# Design review: a nanobody against a halobacterial universal stress protein

Target, a universal stress protein from Halobacteria: MYPVLVAVDRSETRARHQAEFVAGLPNATSEVEATVLYVFPHQDYSGAPQHAFEEIEAAVAAADTLEAAGVPVNRVAEGGEVASTILEHAAEVDAEMIVLGGRKRSGVAKVLMGSTAMDVLVSAERPVTVTG

Starting nanobody (VHH): EVQLVESGGGLVQPGGSLRLSCAASGFTMSDYAMAWFRQAPGKEREFVAESRSVDVTFYGASVVGRFTMSRDDSKNTVYLQMNSLRAEDTAVYYCAAIDFESPDFEFEYWGQGTLVTVSS

Modelled complex:
């Protein structure tokens, strides 16, 4: 198995693009196990009912896209400091890759990242992919 | 120009109720996550509630079950109904907003705040 951590933010569009990238990996249905992680940046993550994964539209969109493609998915929602929580979960599942979303700017041939994606890139000790 | 203006703060007795409003202008609220935060004197700012839609709202552990956030996208206004108020709820309450398409997690726009004092 090839564990992949997909860290999604509030954007359903970005989350879908991240999931499509993972679903397009070679042998994704037979080799890839995806974890879709949403991090609530509020340090008051208190429990399942009010922070349920299923209430996070972007996270559900990513998970549904992967499942529809036949990729096994673990659904995780957690509160905390965003970059460190992403890195901790990547270590917990021994991810071969972390997948983050970036923001395209119209008319520019490059992807812009938010501060969280930059923090993960600087600190990660495993491959990081930023989808555009 | 984006503006957020809170109102409805005041003095209330423990166990009482208060309703805060935040009027927004300069953006279409249905494209935004809206939130309430609070800051008590000498403390760091604390998350209170976040609304993603009329049906999807998240709450901080210290207020869940007592506070209800709602939004009216047609009026560009969000509300915070605060019930069973306690002395520890005394704080300046801030309205905040961020575009759903922002790649940042930190809220971008902030109001000036409205003071809530809960005292016997």
């Amino acid at each position: 198995m090839y564990p992949v951590l997909v860290a999604v933010d509030r954007s359903e569009t970005r989350a879908r693009h991240q999931a499509e990238f993972v679903a397009g990996l070679p042998n994704a249905t037979s080799e890839v196990e995806a974890t879709v992680l949403y991090v609530f940046p509020h340090q008051d993550y208190s429990g399942a009912p009010q922070h349920a994964f299923e209430e996070i539209e972007a996270a559900v969109a990513a998970a549904d896209t992967l499942e529809a493609a036949g990729v096994p998915v673990n659904r995780v929602a957690e509160g905390g400091e965003v970059a460190s929580t992403i890195l901790e979960h990547a270590a917990e599942v021994d991810a071969e890759m972390i997948v983050l979303g970036g923001r395209k700017r119209s008319g520019v041939a490059k992807v812009l990242m938010g501060s969280t994606a930059m923090d993960v890139l600087v600190s990660a000790e495993r491959p990081v992919t930023v989808t555009g | 120009e984006v503006q957020l203006v809170e109102s409805g703060g005041g003095l209330v007795q423990p166990g009482g109720s208060l309703r805060l409003s935040c009027a927004a202008s300069g953006f279409t609220m249905s494209d935004y996550a809206m939130a309430w935060f609070r800051q008590a004197p000498g403390k760091e700012r604390e998350f209170v509630a976040e609304s993603r839609s009329v049906d999807v709202t998240f709450y901080g552990a210290s207020v869940v079950g007592r506070f209800t956030m709602s939004r009216d996208d047609s009026k560009n206004t969000v509300y915070l109904q605060m019930n069973s108020l306690r002395a520890e709820d005394t704080a300046v309450y801030y309205c905040a907003a961020i575009d759903f398409e922002s790649p940042d997690f930190e809220f971008e726009y902030w109001g000036q705040g409205t003071l809530v004092t809960v005292s016997s």

The starting binder covered a site made largely of loops. Its CDR3 lay against target R10, S11, R14, R103 and the G114 to T116 stretch, and also reached P41 and V82. CDR2 met target R10 and a patch including Y38, F40, H51 and E55, while framework residues F37 and F47 rested on target H42.

Numbering is sequential along each chain and follows no antibody scheme. All structures and binding outcomes were computed, not measured.

## Candidate 1: V56R + F105P

Binder V56 in CDR2 only grazed target E55. F105 in CDR3 sat against target D9, P41, V82 and T116, and its backbone hydrogen-bonded to R10. Predicted affinity fell sharply, and the starting design remained the current lead.

No reliable pose emerged. Proline removes an aromatic ring and restricts the backbone, while arginine adds length and charge, but their effects could not be separated.

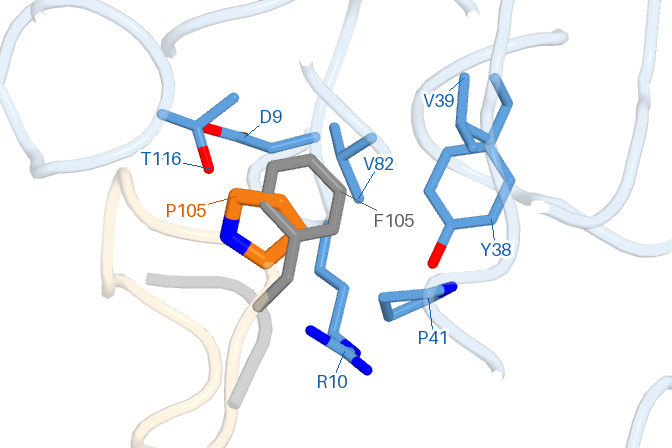
F105P is shown near target R10, P41, V82 and T116, with the old side chain gray, the new one orange and target residues blue. These views use one predicted model apiece and draw its polar contacts as dashes; the discussion ignores those that don't recur across predictions.

## Candidate 2: E50F + V56A + E101L

Binder E50 in CDR2 formed a salt bridge with target R10 and a hydrogen bond to H42, and V56 brushed E55. E101 in CDR3 hydrogen-bonded to target S11 and, through its backbone, R14. Computationally, this candidate bound far less favorably than the current lead.

Its placement was uncertain. Trading two carboxylates for hydrophobic groups probably suited this arginine-rich surface poorly.

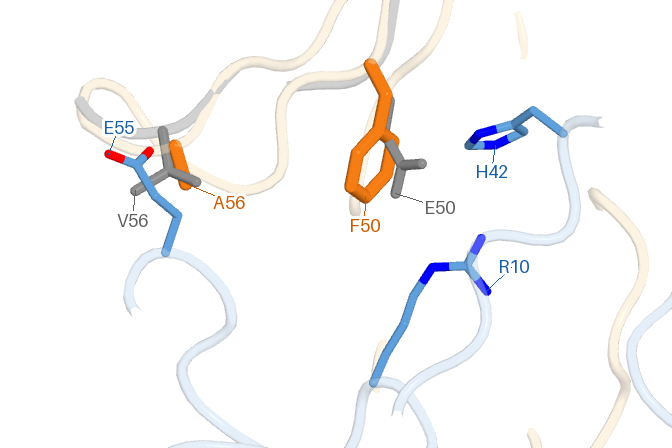
E50F and V56A are overlaid on the earlier pose beside target R10, H42 and E55.

## Candidate 3: M29F + F105P

Binder M29 in CDR1 had no steady target contact, whereas F105 lay against target D9, P41, V82 and T116. Checked in silico, the pair looked like an upgrade and became the current lead.

P105 still touched target P41 and V82, but no longer D9 or T116. F29 made no lasting contact, and binder E50 lost its hydrogen bond to target H42. These contacts did not explain the gain, though either mutation might have steadied a loop. Proline at 105 was evidently tolerable with a different partner mutation.

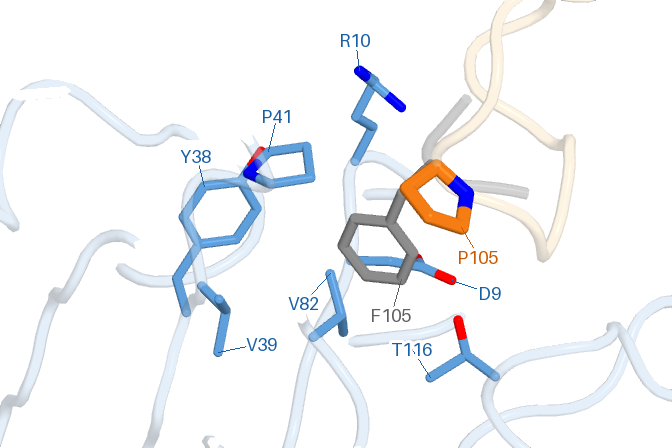
F105P is shown among target D9, R10, P41, V82 and T116.

## Candidate 4: E50W + P103R

Binder E50 was paired with target R10, and binder P103 in CDR3 rested on target R103 and G114. The mutated binder was predicted to underperform the current lead by a wide margin.

It had no dependable pose. Removing an acid and adding an arginine may have caused repulsion from the target's arginines, and tryptophan may also have been too bulky.

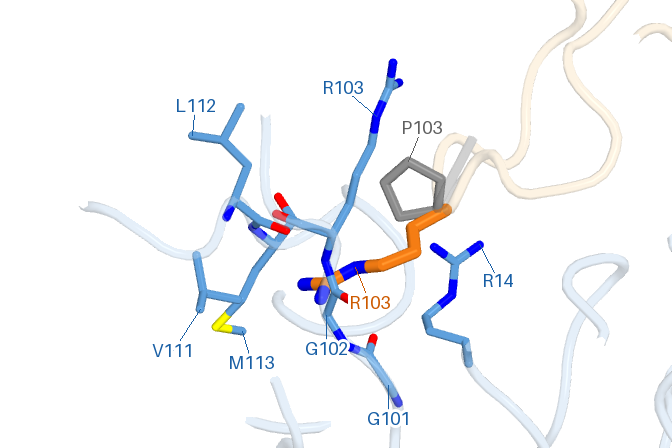
Binder P103R is overlaid on the earlier pose near target R14, G102 and R103.

## Candidate 5: R52Y + E101H

Binder R52 in CDR2 hydrogen-bonded to target Y38 and lay against R10 despite their like charges. Binder E101 bonded to target S11 and R14, now including a salt bridge to the latter. With these mutations present, the binder's hold was expected to loosen greatly.

The new contacts could not be established. Tyrosine should have relieved the charge conflict, but losing the E101 carboxylate may have cost more.

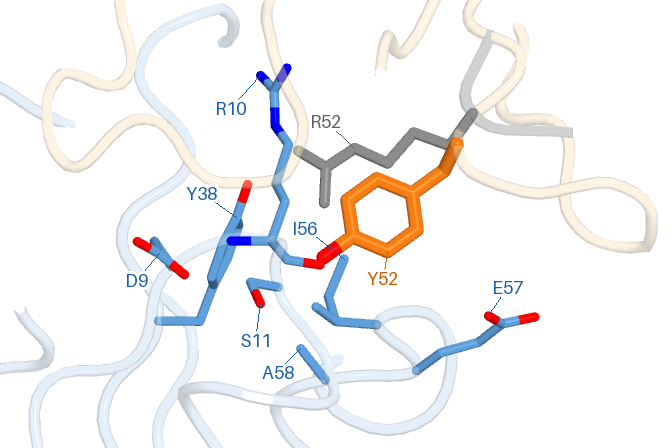
R52Y is shown with target R10, Y38, I56 and E57.

## Candidate 6: V56I + D104L + E106L

Binder D104 in CDR3 sat against target G114 and hydrogen-bonded to both the backbone and side chain of S115. Binder V56 and E106 only skimmed target E55 and S115, respectively. Adding these mutations was predicted to make binding much weaker.

No clear pose was found. Leucine cannot reproduce aspartate's side-chain hydrogen bonds, making D104L a plausible but unproven cause.

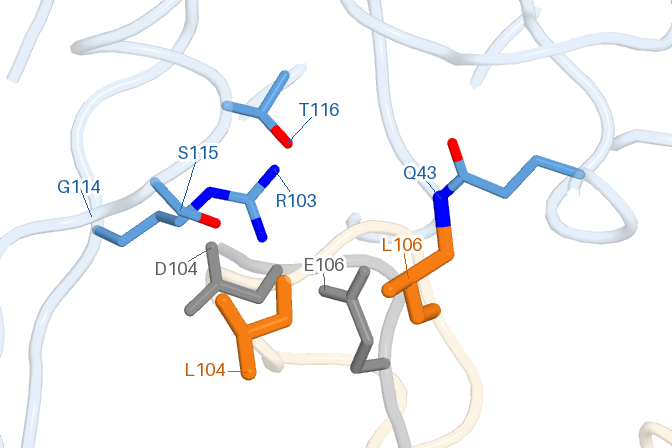
D104L and E106L are shown near target R103, G114, S115 and T116.

## Candidate 7: F58Y + E101A

Binder F58 in CDR2 nestled against target F40, H51 and E55, while E101 engaged target S11 and R14. Modeled affinity dropped far below that of the current lead.

The binder could not be placed reliably. Every replacement of E101 had now accompanied a large loss, suggesting that its carboxylate mattered, although the added hydroxyl at 58 could also have contributed.

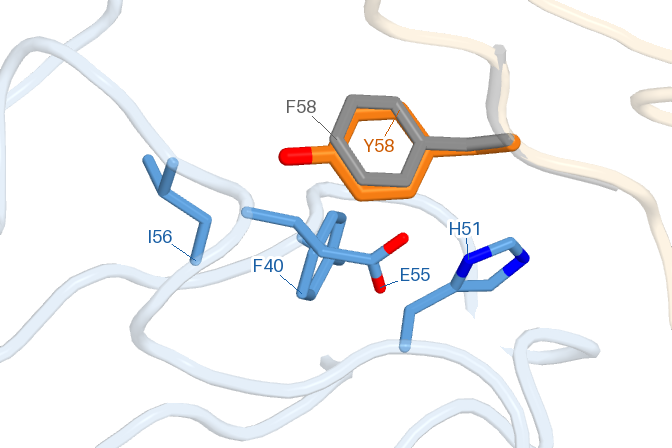
F58Y is overlaid on the earlier pose against target F40, H51, E55 and I56.

## Candidate 8: F58Y + D104L

Binder F58 contacted the patch around target F40, and D104 bonded to target S115. In the computation, this candidate compared very unfavorably with the current lead.

Its binding mode was unresolved. Both mutations had appeared in earlier losses, but neither alone, so a poorly accommodated hydroxyl and lost hydrogen bonds both remained possible explanations.

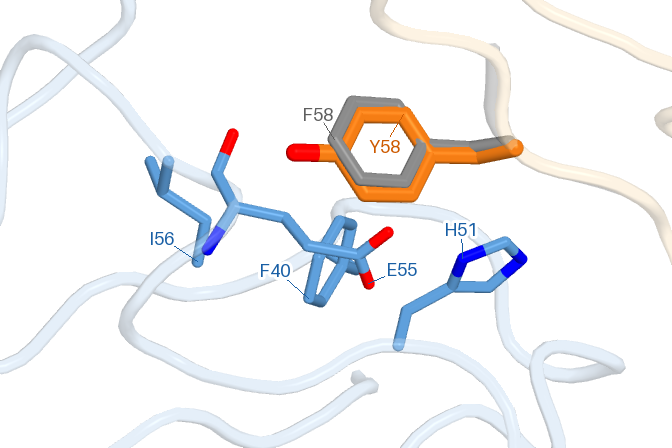
Target F40, H51, E55 and I56 surround F58Y, superimposed on the earlier pose.

## Candidate 9: R52Y + D104R

Binder R52 touched target R10 and Y38, while D104 met target G114 and S115. The in silico check indicated a major downgrade.

No trustworthy complex resulted. Reversing the charge at 104 probably hurt: target S115 and T116 begin a helix, where exposed backbone amides tend to favor an acidic partner. The share due to R52Y was unknown.

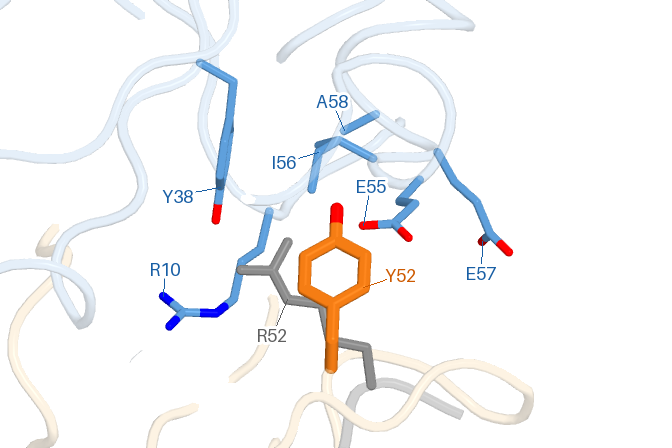
R52Y is shown beside target R10, Y38, E55 and I56.

## Candidate 10: A33Y + F100W + P103Q

Binder A33 in CDR1 scarcely reached target R10. F100 in CDR3 leaned on that arginine and shared a backbone hydrogen bond with target S11, while binder P103 touched target R103 and G114. This binder was predicted to fall well short of the current lead.

Its pose was uncertain. Two larger side chains may have crowded target R10, and losing proline may have loosened CDR3.

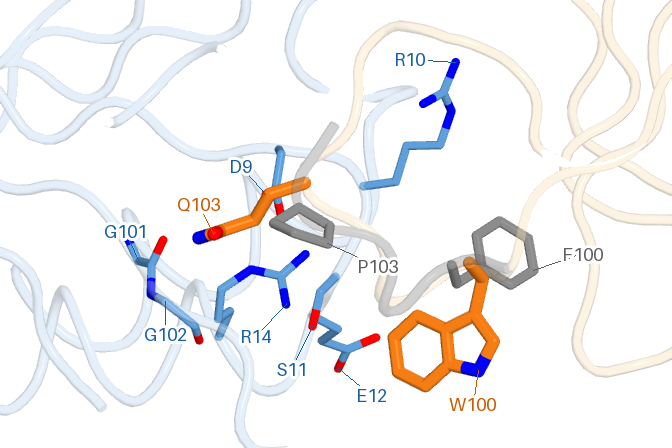
P103Q and F100W are overlaid on the earlier pose near target R10, S11 and R14.

## Candidate 11: R52W + V56R + I98V

Binder R52 bonded to target Y38 while holding a positive charge beside R10. Binder V56 grazed target E55, and I98 in CDR3 rested on R10. With all three mutations, the modeled hold tightened, and this candidate became the current lead.

W52 lay against target R10, Y38 and I56, R56 contacted E55 and hydrogen-bonded to its backbone, and V98 hardly reached R10. Binder F58 also gained contact with target I56, and D104 gained a hydrogen bond to the target T116 backbone.

Replacing a repulsive charge with a broad ring probably helped, as may the longer reach of R56, but neither was isolated. Tyrosine at 52 had also removed the charge, though only alongside the loss of E101 or D104. V56R and F105P, unfavorable together in candidate 1, now coexisted, so their effect apparently depended on the surrounding sequence.

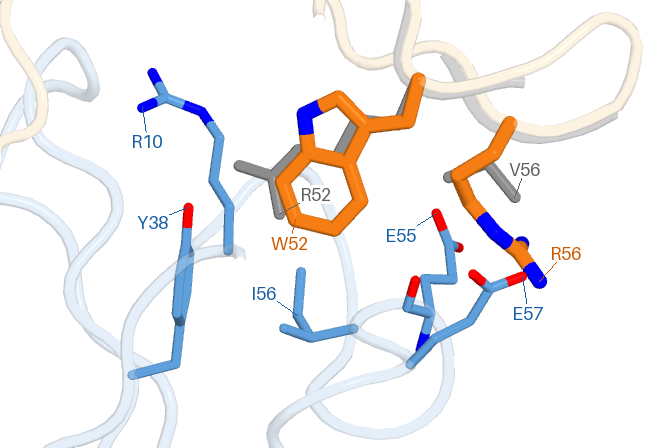
R52W and V56R are shown with target R10, Y38, E55, I56 and E57.

## Candidate 12: S102E + F107Y

In CDR3, binder S102 hydrogen-bonded through its backbone to target R14, and F107 lightly touched R10 and H42. Adding the pair was expected to make binding tighter, and it became the current lead.

E102 formed salt bridges with target R103 and R105, and Y107 settled against H42. The backbones of binder D99, F100 and E102 gained hydrogen bonds to target R10, which lost its salt bridge with binder E50 and a bond to the P105 backbone. Better charge matching was a likely contributor, although the tyrosine and the rearrangement around R10 could have shared the credit.

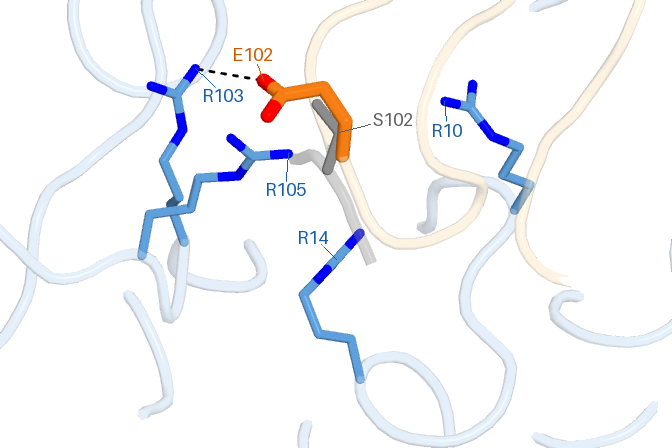
S102E is shown among target R10, R14, R103 and R105.

## Candidate 13: F58T + E106T

Binder F58 lay against target F40, H51, E55 and I56, whereas E106 only brushed S115. Predicted affinity was greatly diminished relative to the current lead.

No convincing pose remained. Threonine was probably too small to cover the surface that phenylalanine had occupied, though E106T also removed a negative charge.

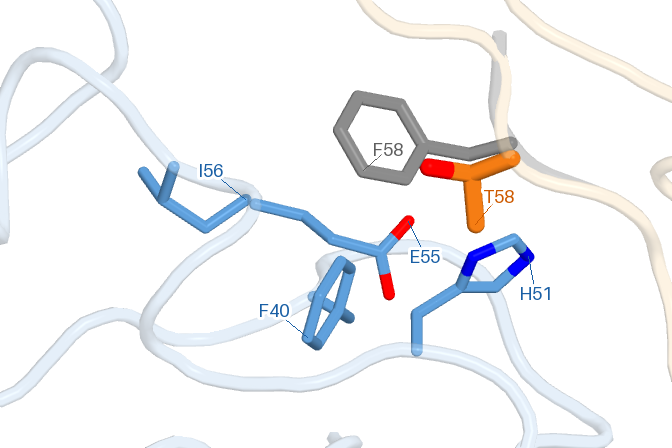
F58T is overlaid on the earlier pose beside target F40, H51, E55 and I56.

## Candidate 14: R56N + D104E

Binder R56 engaged target E55 and by now formed a salt bridge with E57. Binder D104 paired with target R103, touched G114, and hydrogen-bonded to the backbones and side chains of S115 and T116. Computationally, this candidate bound much less favorably than the current lead.

N56 kept the hydrogen bond to the target E55 backbone but lost the packing and the E57 salt bridge. E104 kept the bonds to target S115 and T116 and added a backbone bond to R10, but no longer paired with R103. The two missing salt bridges may explain why preserving the hydrogen bonds was not enough.

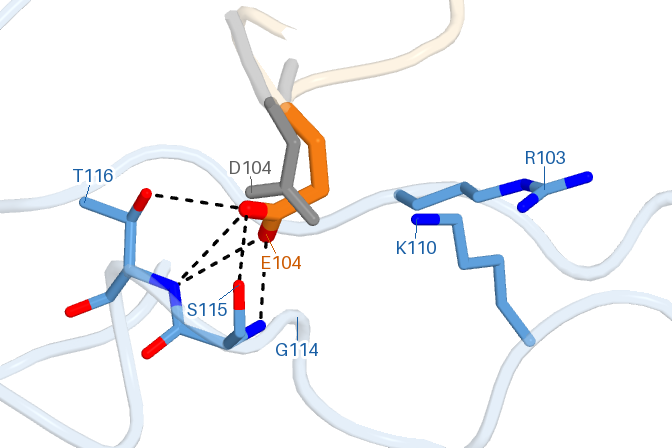
D104E is shown near target R103, G114, S115 and T116.

## Candidate 15: V98I + D99S + F100Y

All three binder residues met target R10: V98 marginally, D99 through a backbone hydrogen bond, and F100 through both packing and a backbone bond. Checked in silico, the combination looked like a severe downgrade, and the current lead stood.

There was no reliable pose to interpret. Isoleucine at 98 had been tolerated in earlier leads, so the lost charge at 99 or the added hydroxyl at 100 seemed likelier causes.

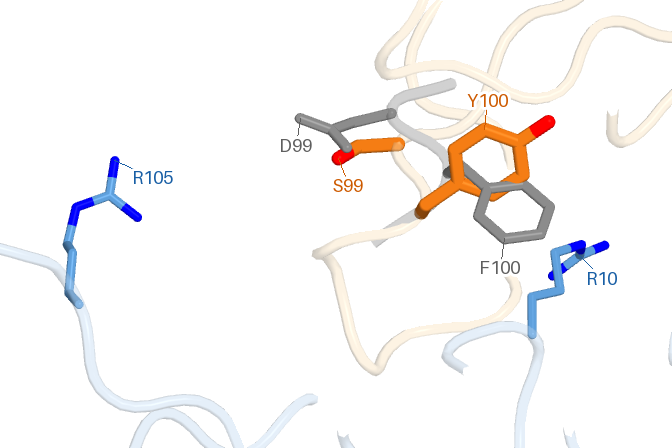
F100Y and D99S are shown with target R10 and R105.

## The final design

Candidate 12 was the best design overall: EVQLVESGGGLVQPGGSLRLSCAASGFTFSDYAMAWFRQAPGKEREFVAESWSVDRTFYGASVVGRFTMSRDDSKNTVYLQMNSLRAEDTAVYYCAAVDFEEPDPEYEYWGQGTLVTVSS

It carried M29F + R52W + V56R + I98V + S102E + F105P + F107Y. It was predicted to bind far better than the starting nanobody, and its interface was modeled with confidence.

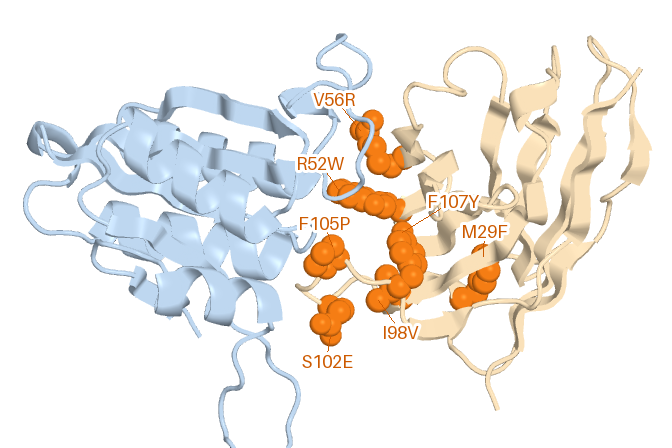
The final complex shows the target in pale blue and the binder in pale orange, with side chains that differ from the start as orange spheres.

## What this target wants from a binder

The predictions favored an acidic CDR3 facing the target's arginines. Binder E101 met target S11 and R14, E102 paired with R103 and R105, and the short D104 reached both R103 and the helix start at S115 and T116. Target R10 was held by CDR3 backbone bonds and the rings of binder W52 and F100. Prolines at binder 103 and 105 supplied compact packing, the latter against target P41 and V82.

In CDR2, the favored combination was a broad, uncharged ring at 52, arginine at 56 beside target E55 and E57, and phenylalanine at 58 against F40, H51 and I56. Binder aromatics at 37, 47 and 107 surrounded target H42.

The predictions argued against removing the acids at binder 101 or 104, adding positive charge at 103 or 104, placing large aromatics at 50, and replacing F58 or F100. Every mutation was made alongside others, so these preferences are inferences from combinations and may shift in another sequence background.